# Mutating a minibinder against a C2H2-type domain-containing protein

The target is a C2H2-type domain-containing protein from Microbacteriaceae, possibly a single domain of it: MADPLADFLSGDPQRIWQASWDIIGTRDKNVLEHLRPALPAIERATANIELGGMIFSNRDALVHALDKVQNYRAWKCWCDDYRRLLAFDPTREEERGHVRMLTQDRSGWPVTYECECTICGREFHVDEGEHHARWWQWTPR

The starting design is a minibinder of 82 residues: GVEEYLGMTADELYNFVTARAPHLSPRQRKVLRDLLDELKNGASSNTLIAKFEEFERENPDDEDVVDIVGQPIFYQIRKRRQ

Backbone model:
Amino acid sequence: MADPLADFLSGDPQRIWQASWDIIGTRDKNVLEHLRPALPAIERATANIELGGMIFSNRDALVHALDKVQNYRAWKCWCDDYRRLLAFDPTREEERGHVRMLTQDRSGWPVTYECECTICGREFHVDEGEHHARWWQWTPR
Amino acid sequence: GVEEYLGMTADELYNFVTARAPHLSPRQRKVLRDLLDELKNGASSNTLIAKFEEFERENPDDEDVVDIVGQPIFYQIRKRRQ
């Protein structure tokens, strides 16, 4: 992630989309703190840009990224993001060391998971859905 | 800063917050007291975070008070898991 602020201000849908996903996934507090005062400029620069997407729009990724920046607090756990976004695959989060998988139930619909945050110990129930792409709804237990 | 709060007991933190936020209602003070009692008694991360979110909902316009309480709560949660 070279310079997410420049990407957000670029007017380029591809750069804005990539920056949005980089911010959704980041745990770099300095990046988030740097972006927060620029939120009004980012909102102005992106308001009229066609970002594309059909059912799961690329603007949804932007909105989630900016919400993360706005709501970031240095003392909050990173896992607070899980309940705010549909973007977090629990198996990928386990691979990254962010959660510990407690259970998986792939025997029915929807596929479900139980996860524990490795940082703070908060537990989540996760429902996996699919509508042309997979999404995950995390609910604190 | 944040380091000032890390050495406080739950009772000290309650007194510190209520002295800085005398406008807290009796209901808000009770939610704060309950949260800090759970911290003192070694409540689980789920319990502490849920109680903190209740306090946050009871104090929607007072980010400074929320920060003063949130910092030591989340520090203790993280420290317990090291």

The site spans two stretches of the target. One includes the loop residues Arg73, Trp75, Lys76 and Cys77, followed by Asp80 and Arg83 in a helix. The other runs from Glu116 to Glu123, with Thr118, Ile119 and Cys120 forming a loop between strands. The binder faces them with its fourth and fifth helices.

All structures and binding effects here are computed, not measured in a laboratory. Each candidate is made from the best design so far, called the incumbent, and compared with it.

Candidate 1. The phenylalanine 74 to leucine variant probably binds less strongly than the starting design. In the binder's fifth helix, Phe74 rests against the target's Trp75 and Cys77. Leucine is also hydrophobic, but it is smaller and lacks a flat ring, so it may cover this patch less well. The variant has no reliable modelled pose, so this explanation is an inference from the original contacts.

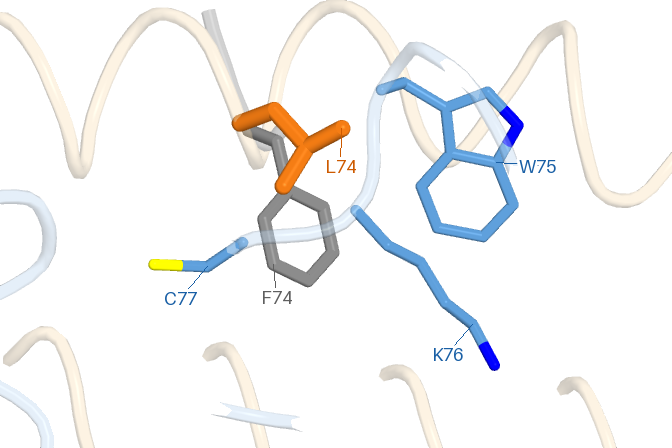
Phenylalanine 74 to leucine, overlaid on the earlier pose, with the old side chain in gray, the new one in orange and the target's Trp75, Lys76 and Cys77 in blue. Throughout, dashed lines are the polar contacts of just the one model drawn; the discussion ignores those that don't recur across predictions.

Candidate 2. The valine 66 to phenylalanine variant is set against the incumbent, and its predicted binding is inferior. Val66, also in the fifth helix, touches the target's Trp75. An aromatic ring can pair well with tryptophan, but only if there is room. The new complex cannot be modelled with confidence, and crowding is one plausible cause.

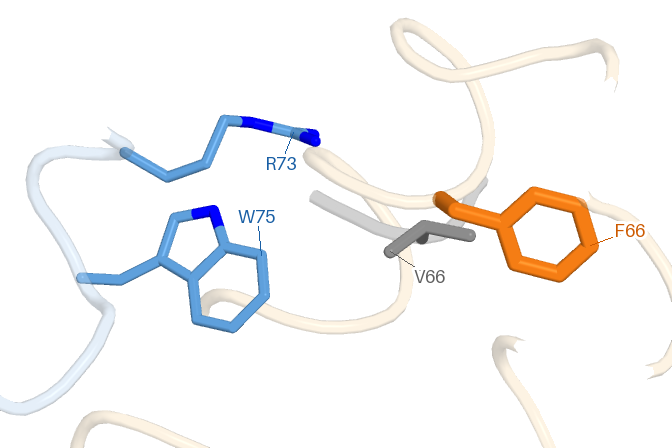
Valine 66 to phenylalanine, overlaid on the earlier pose beside the target's Arg73 and Trp75.

Candidate 3. When you mutate the binder's isoleucine 77 to histidine, predicted affinity falls. Ile77 lies in the fifth helix against Cys120 of the target, whose sulfur-containing side chain suits a nonpolar neighbour. The more polar histidine may be a poorer match, although its placement is uncertain.

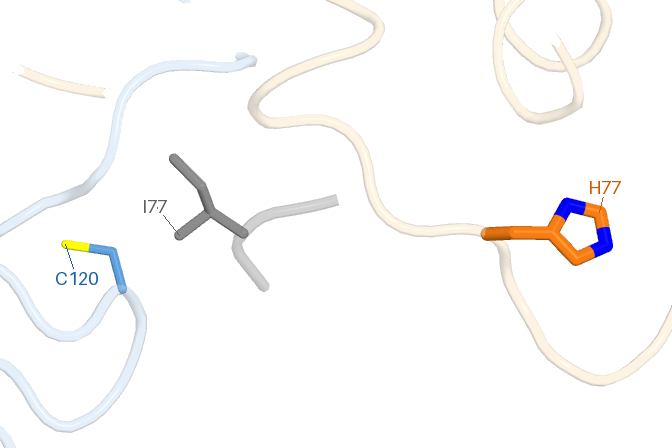
Isoleucine 77 to histidine, overlaid on the earlier pose beside the target's Cys120.

Candidate 4. For isoleucine 49 to threonine, computed affinity is diminished versus the incumbent. From the fourth helix, Ile49 meets the target's Cys120 and Arg122. Threonine keeps the branched shape but is shorter and carries a hydroxyl group, which probably costs nonpolar contact. No dependable pose is available to confirm this.

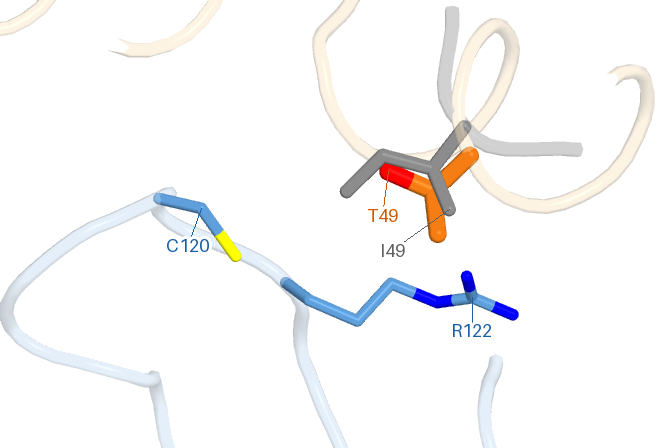
Isoleucine 49 to threonine, with the target's Cys120 and Arg122.

Candidate 5. The glutamine 71 to isoleucine variant is expected to bind less strongly. Gln71 is another fifth-helix residue lying against the target's Trp75, and where isoleucine would sit is unclear. Greater hydrophobicity does not guarantee a better fit beside tryptophan: the flexible glutamine may follow the ring better than a stiffer, branched side chain can.

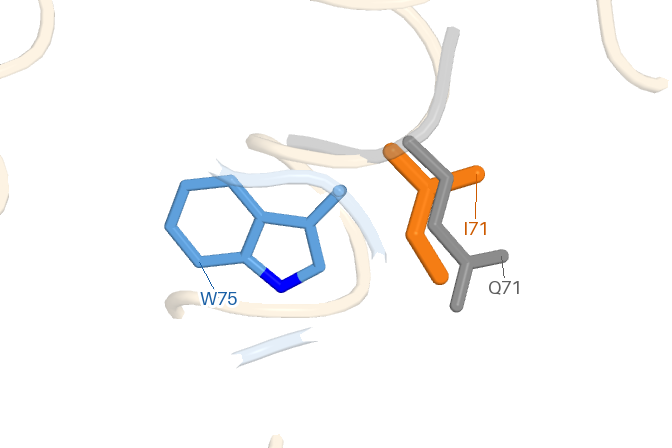
Glutamine 71 to isoleucine, with the target's Trp75.

Candidate 6. Set against the incumbent, the glutamate 56 to aspartate variant shows inferior predicted binding. Glu56, in the fourth helix, forms a salt bridge with the target's Lys76. The variant yields no trustworthy pose. Aspartate keeps the charge, but it has less reach and is less favourable in a helix, and either difference could matter.

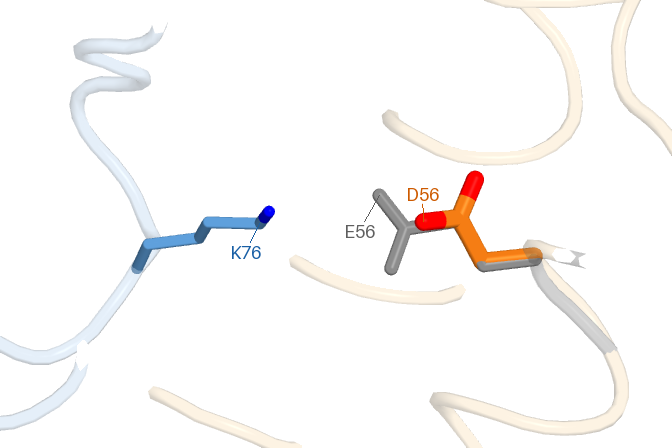
Glutamate 56 to aspartate, overlaid on the earlier pose beside the target's Lys76.

Candidate 7. When you change glutamate 53 to serine, modelled affinity drops. Glu53 extends from the fourth helix to form salt bridges with the target's Arg83 and Arg122, despite the like charge of Asp80 nearby. The serine complex is too uncertain to inspect, but removing the charge presumably gives up more attraction than it relieves repulsion. The starting design remains the incumbent.

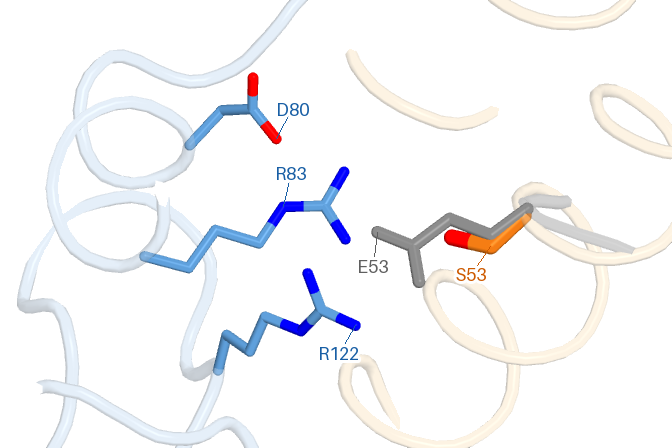
Glutamate 53 to serine, overlaid on the earlier pose beside the target's Asp80, Arg83 and Arg122.

Candidate 8. For glutamate 63 to glutamine, predicted affinity is improved over the incumbent. Glu63, in the fifth helix, only grazes the target's Arg73, whereas Gln63 settles against it. A neutral amide may be easier to draw out of water than a carboxylate that makes no steady salt bridge. Elsewhere, the binder's Asn46 gains a hydrogen bond to the target's Arg122, while its Glu53 loses the salt bridge to Arg83. This candidate becomes the incumbent, and Gln63 is carried forward.

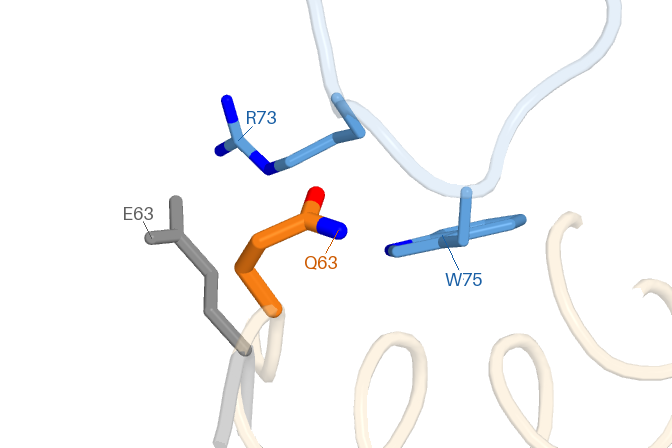
Glutamate 63 to glutamine, with the target's Arg73 and Trp75.

Candidate 9. The arginine 20 to valine variant probably binds much less strongly. Arg20 sits in the binder's second helix and has no lasting contact with the target, and the variant cannot be placed reliably. The contacts do not explain this result, though an effect on the binder's own fold is possible.

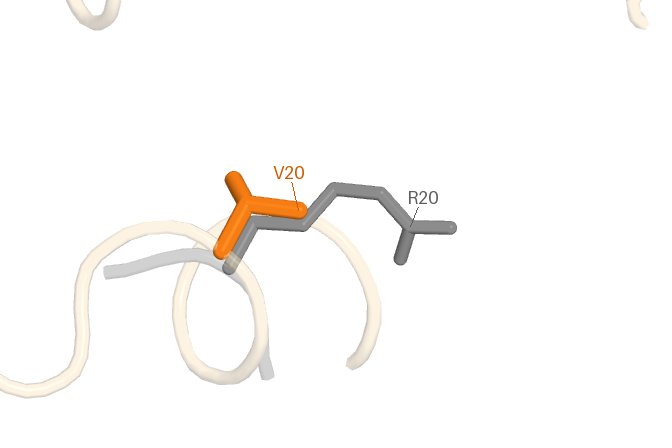
Arginine 20 to valine, with no target residue near enough to draw.

Candidate 10. The arginine 81 to histidine variant is compared with the incumbent, and its computed binding is superior. In the fifth helix, Arg81 forms a salt bridge with the target's Glu116, hydrogen-bonds to the backbone of Ile119 and touches Cys120 and Gly121, but it also lies near the positive Arg100. His81 gives up those polar interactions and nestles against Ile119, Cys120 and Gly121. A compact, mostly neutral ring may fit this loop while avoiding repulsion. Meanwhile, the binder's Ser45 gains contact with Gly121, its Glu53 recovers the bridge to Arg83, and its Asn46 loses the hydrogen bond to Arg122. The new incumbent carries Gln63 and His81.

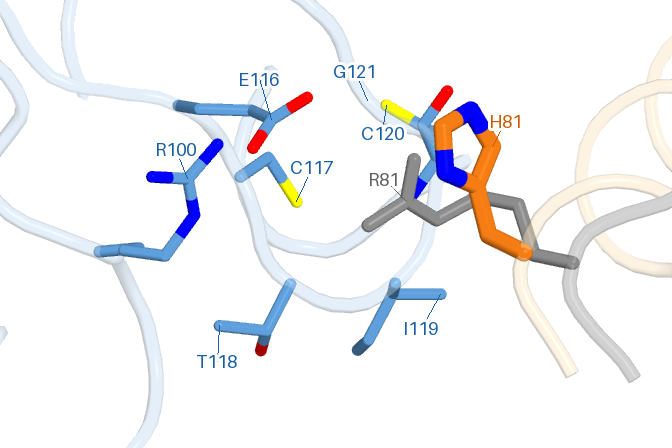
Arginine 81 to histidine, with the target's Arg100 and Glu116 through Gly121.

Candidate 11. When you mutate glycine 70 to tyrosine, predicted affinity falls sharply. Gly70 lies in the fifth helix, just brushing the target's Trp75. No convincing pose emerges with tyrosine. What looks like a gap to fill may be clearance that the tryptophan needs in order to approach the helix.

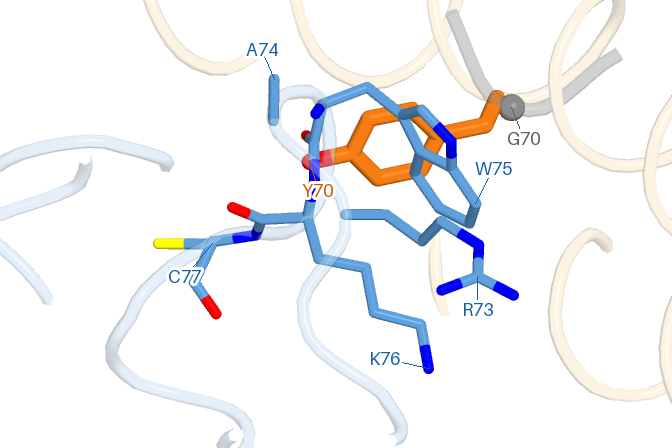
Glycine 70 to tyrosine, overlaid on the earlier pose beside the target's Arg73 through Cys77.

Candidate 12. For glutamine 71 to aspartate, expected affinity is greatly diminished versus the incumbent. The mutation puts a short, charged side chain where glutamine lay against the target's Trp75, and the resulting arrangement is uncertain. Since isoleucine also loses here, glutamine's combination of length, flexibility and neutrality may be what suits the position.

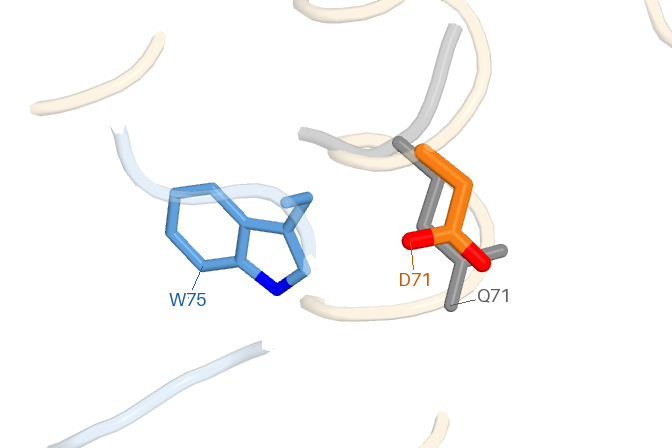
Glutamine 71 to aspartate, with the target's Trp75.

Candidate 13. The glutamine 63 to aspartate variant is predicted to bind far less strongly. Gln63 leans on the target's Arg73, while aspartate gives no dependable pose. An acid beside arginine looks attractive, yet glutamine outperforms both acids here. One possible reason is that the binder's Asp67 already pairs with Arg73, so another negative charge a helical turn away adds little and may repel it.

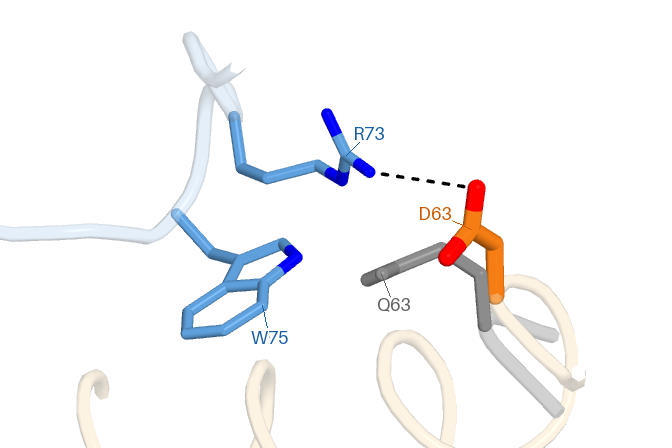
Glutamine 63 to aspartate, with the target's Arg73 and Trp75.

Candidate 14. Set against the incumbent, the asparagine 46 to tyrosine variant has far inferior modelled binding. Asn46, in the fourth helix, fits against the target's Arg122 and Glu123 and hydrogen-bonds to the backbone of Glu123. A small amide is well suited to meeting a strand's backbone. The bulky tyrosine probably cannot reproduce that geometry, though its own contacts remain unresolved.

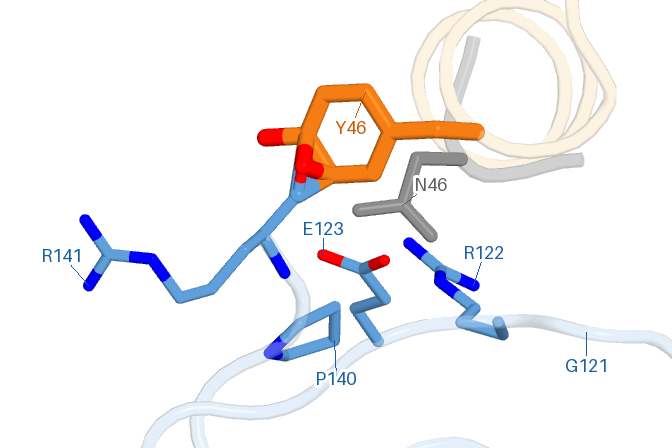
Asparagine 46 to tyrosine, with the target's Gly121, Arg122, Glu123, Pro140 and Arg141.

Candidate 15. When you change glutamate 53 to aspartate, computed affinity falls. Asp53 keeps the salt bridge with the target's Arg122 and is no longer close to Asp80, but it loses the bridge to Arg83. The binder's Ser45 also loses its hydrogen bond to the Cys120 backbone and its contact with Gly121, and its Asn46 no longer packs against Glu123. The shorter side chain may shift how the fourth helix sits. Together with the serine result, this suggests that both charge and reach matter.

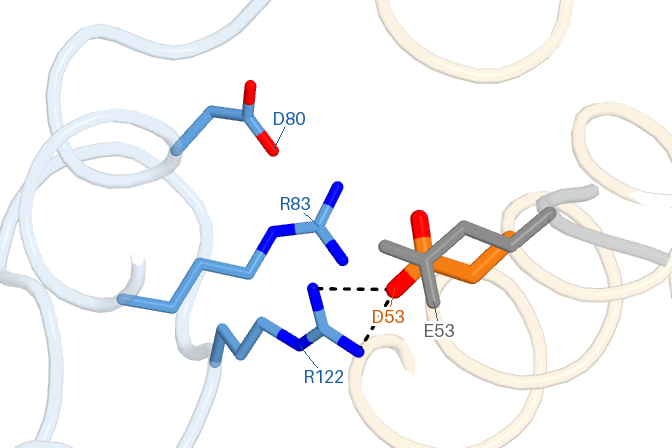
Glutamate 53 to aspartate, with the target's Asp80, Arg83 and Arg122.

Candidate 16. For glycine 70 to phenylalanine, predicted affinity is greatly reduced. As with tyrosine, a large ring replaces glycine's faint contact with the target's Trp75, and the binder cannot be positioned with confidence. Phenylalanine lacks tyrosine's hydroxyl, so bulk is the likelier problem in both cases.

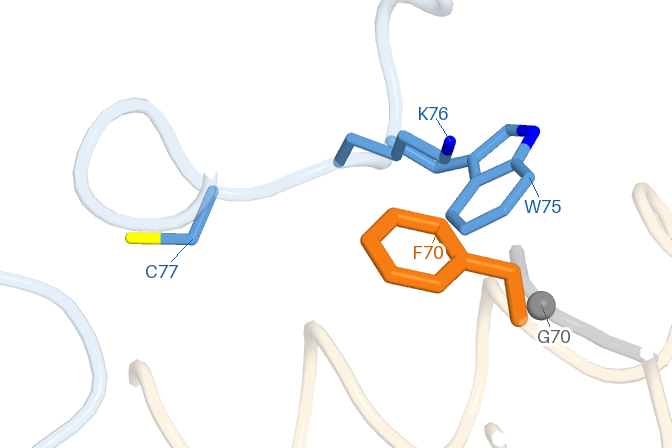
Glycine 70 to phenylalanine, overlaid on the earlier pose beside the target's Trp75, Lys76 and Cys77.

Candidate 17. The proline 72 to threonine variant probably binds much more strongly. Neither residue makes a persistent contact with the target, so the effect appears indirect. Proline lacks the backbone hydrogen used in helical hydrogen bonding, and replacing it may let the fifth helix adopt a better shape. Further along that helix, His81 gains contact with the target's Glu116 and Thr118, while in the fourth helix Glu56 loses its salt bridge to the target's Lys76. Thr72 is kept.

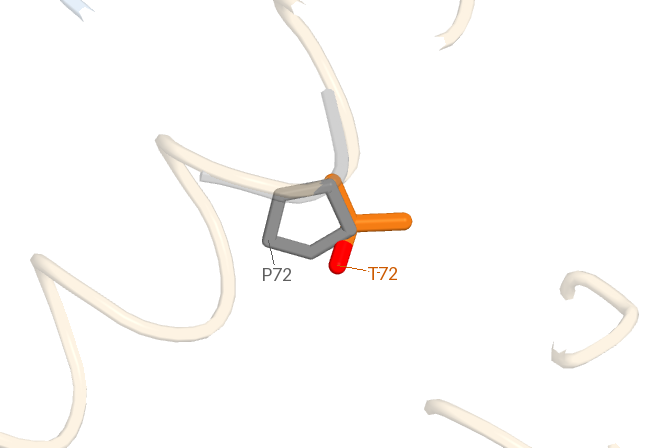
Proline 72 to threonine, with no target residue near enough to draw.

The best design overall combines glutamate 63 to glutamine, arginine 81 to histidine and proline 72 to threonine. Its predicted binding is far better than that of the starting design, and its interface is modelled with confidence.

Final sequence: GVEEYLGMTADELYNFVTARAPHLSPRQRKVLRDLLDELKNGASSNTLIAKFEEFERENPDDQDVVDIVGQTIFYQIRKRHQ

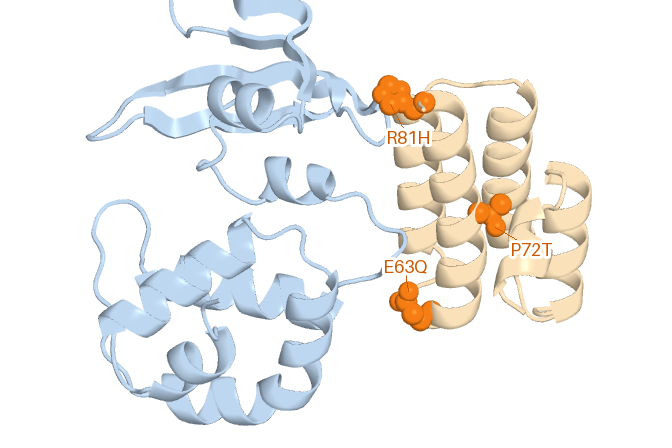
The final complex, with the target in pale blue, the binder in pale orange and the side chains that differ from the start as orange spheres.

The predictions favour a binder that surrounds the target's Trp75 without crowding it. The binder's Phe52, Gln71 and Phe74 lie against this residue, Asp67 hydrogen-bonds to it while pairing with the target's Arg73, and Arg78 hydrogen-bonds to the backbone of the same loop. Here the preferred choices are an aromatic ring at binder position 74, neutral glutamines at 63 and 71, and glycine at 70. Avoid large rings at 66 and 70, acids at 63, and aspartate or isoleucine at 71.

Around the target's Cys120 and Arg122, the predictions favour nonpolar isoleucines at binder positions 49 and 77, a small amide at 46 and histidine over arginine at 81. In the final model, the binder's Ser45, Asn46 and His81 hydrogen-bond to the target backbone at Cys120, Glu123 and Cys117, respectively. Position 53 does best with glutamate, which is long enough to reach the target's Arg83 and Arg122. Glutamate is also preferred to aspartate at 56, although its salt bridge appears dispensable. Away from direct contact, the predictions favour keeping arginine rather than valine at 20 and replacing the helical proline at 72 with threonine.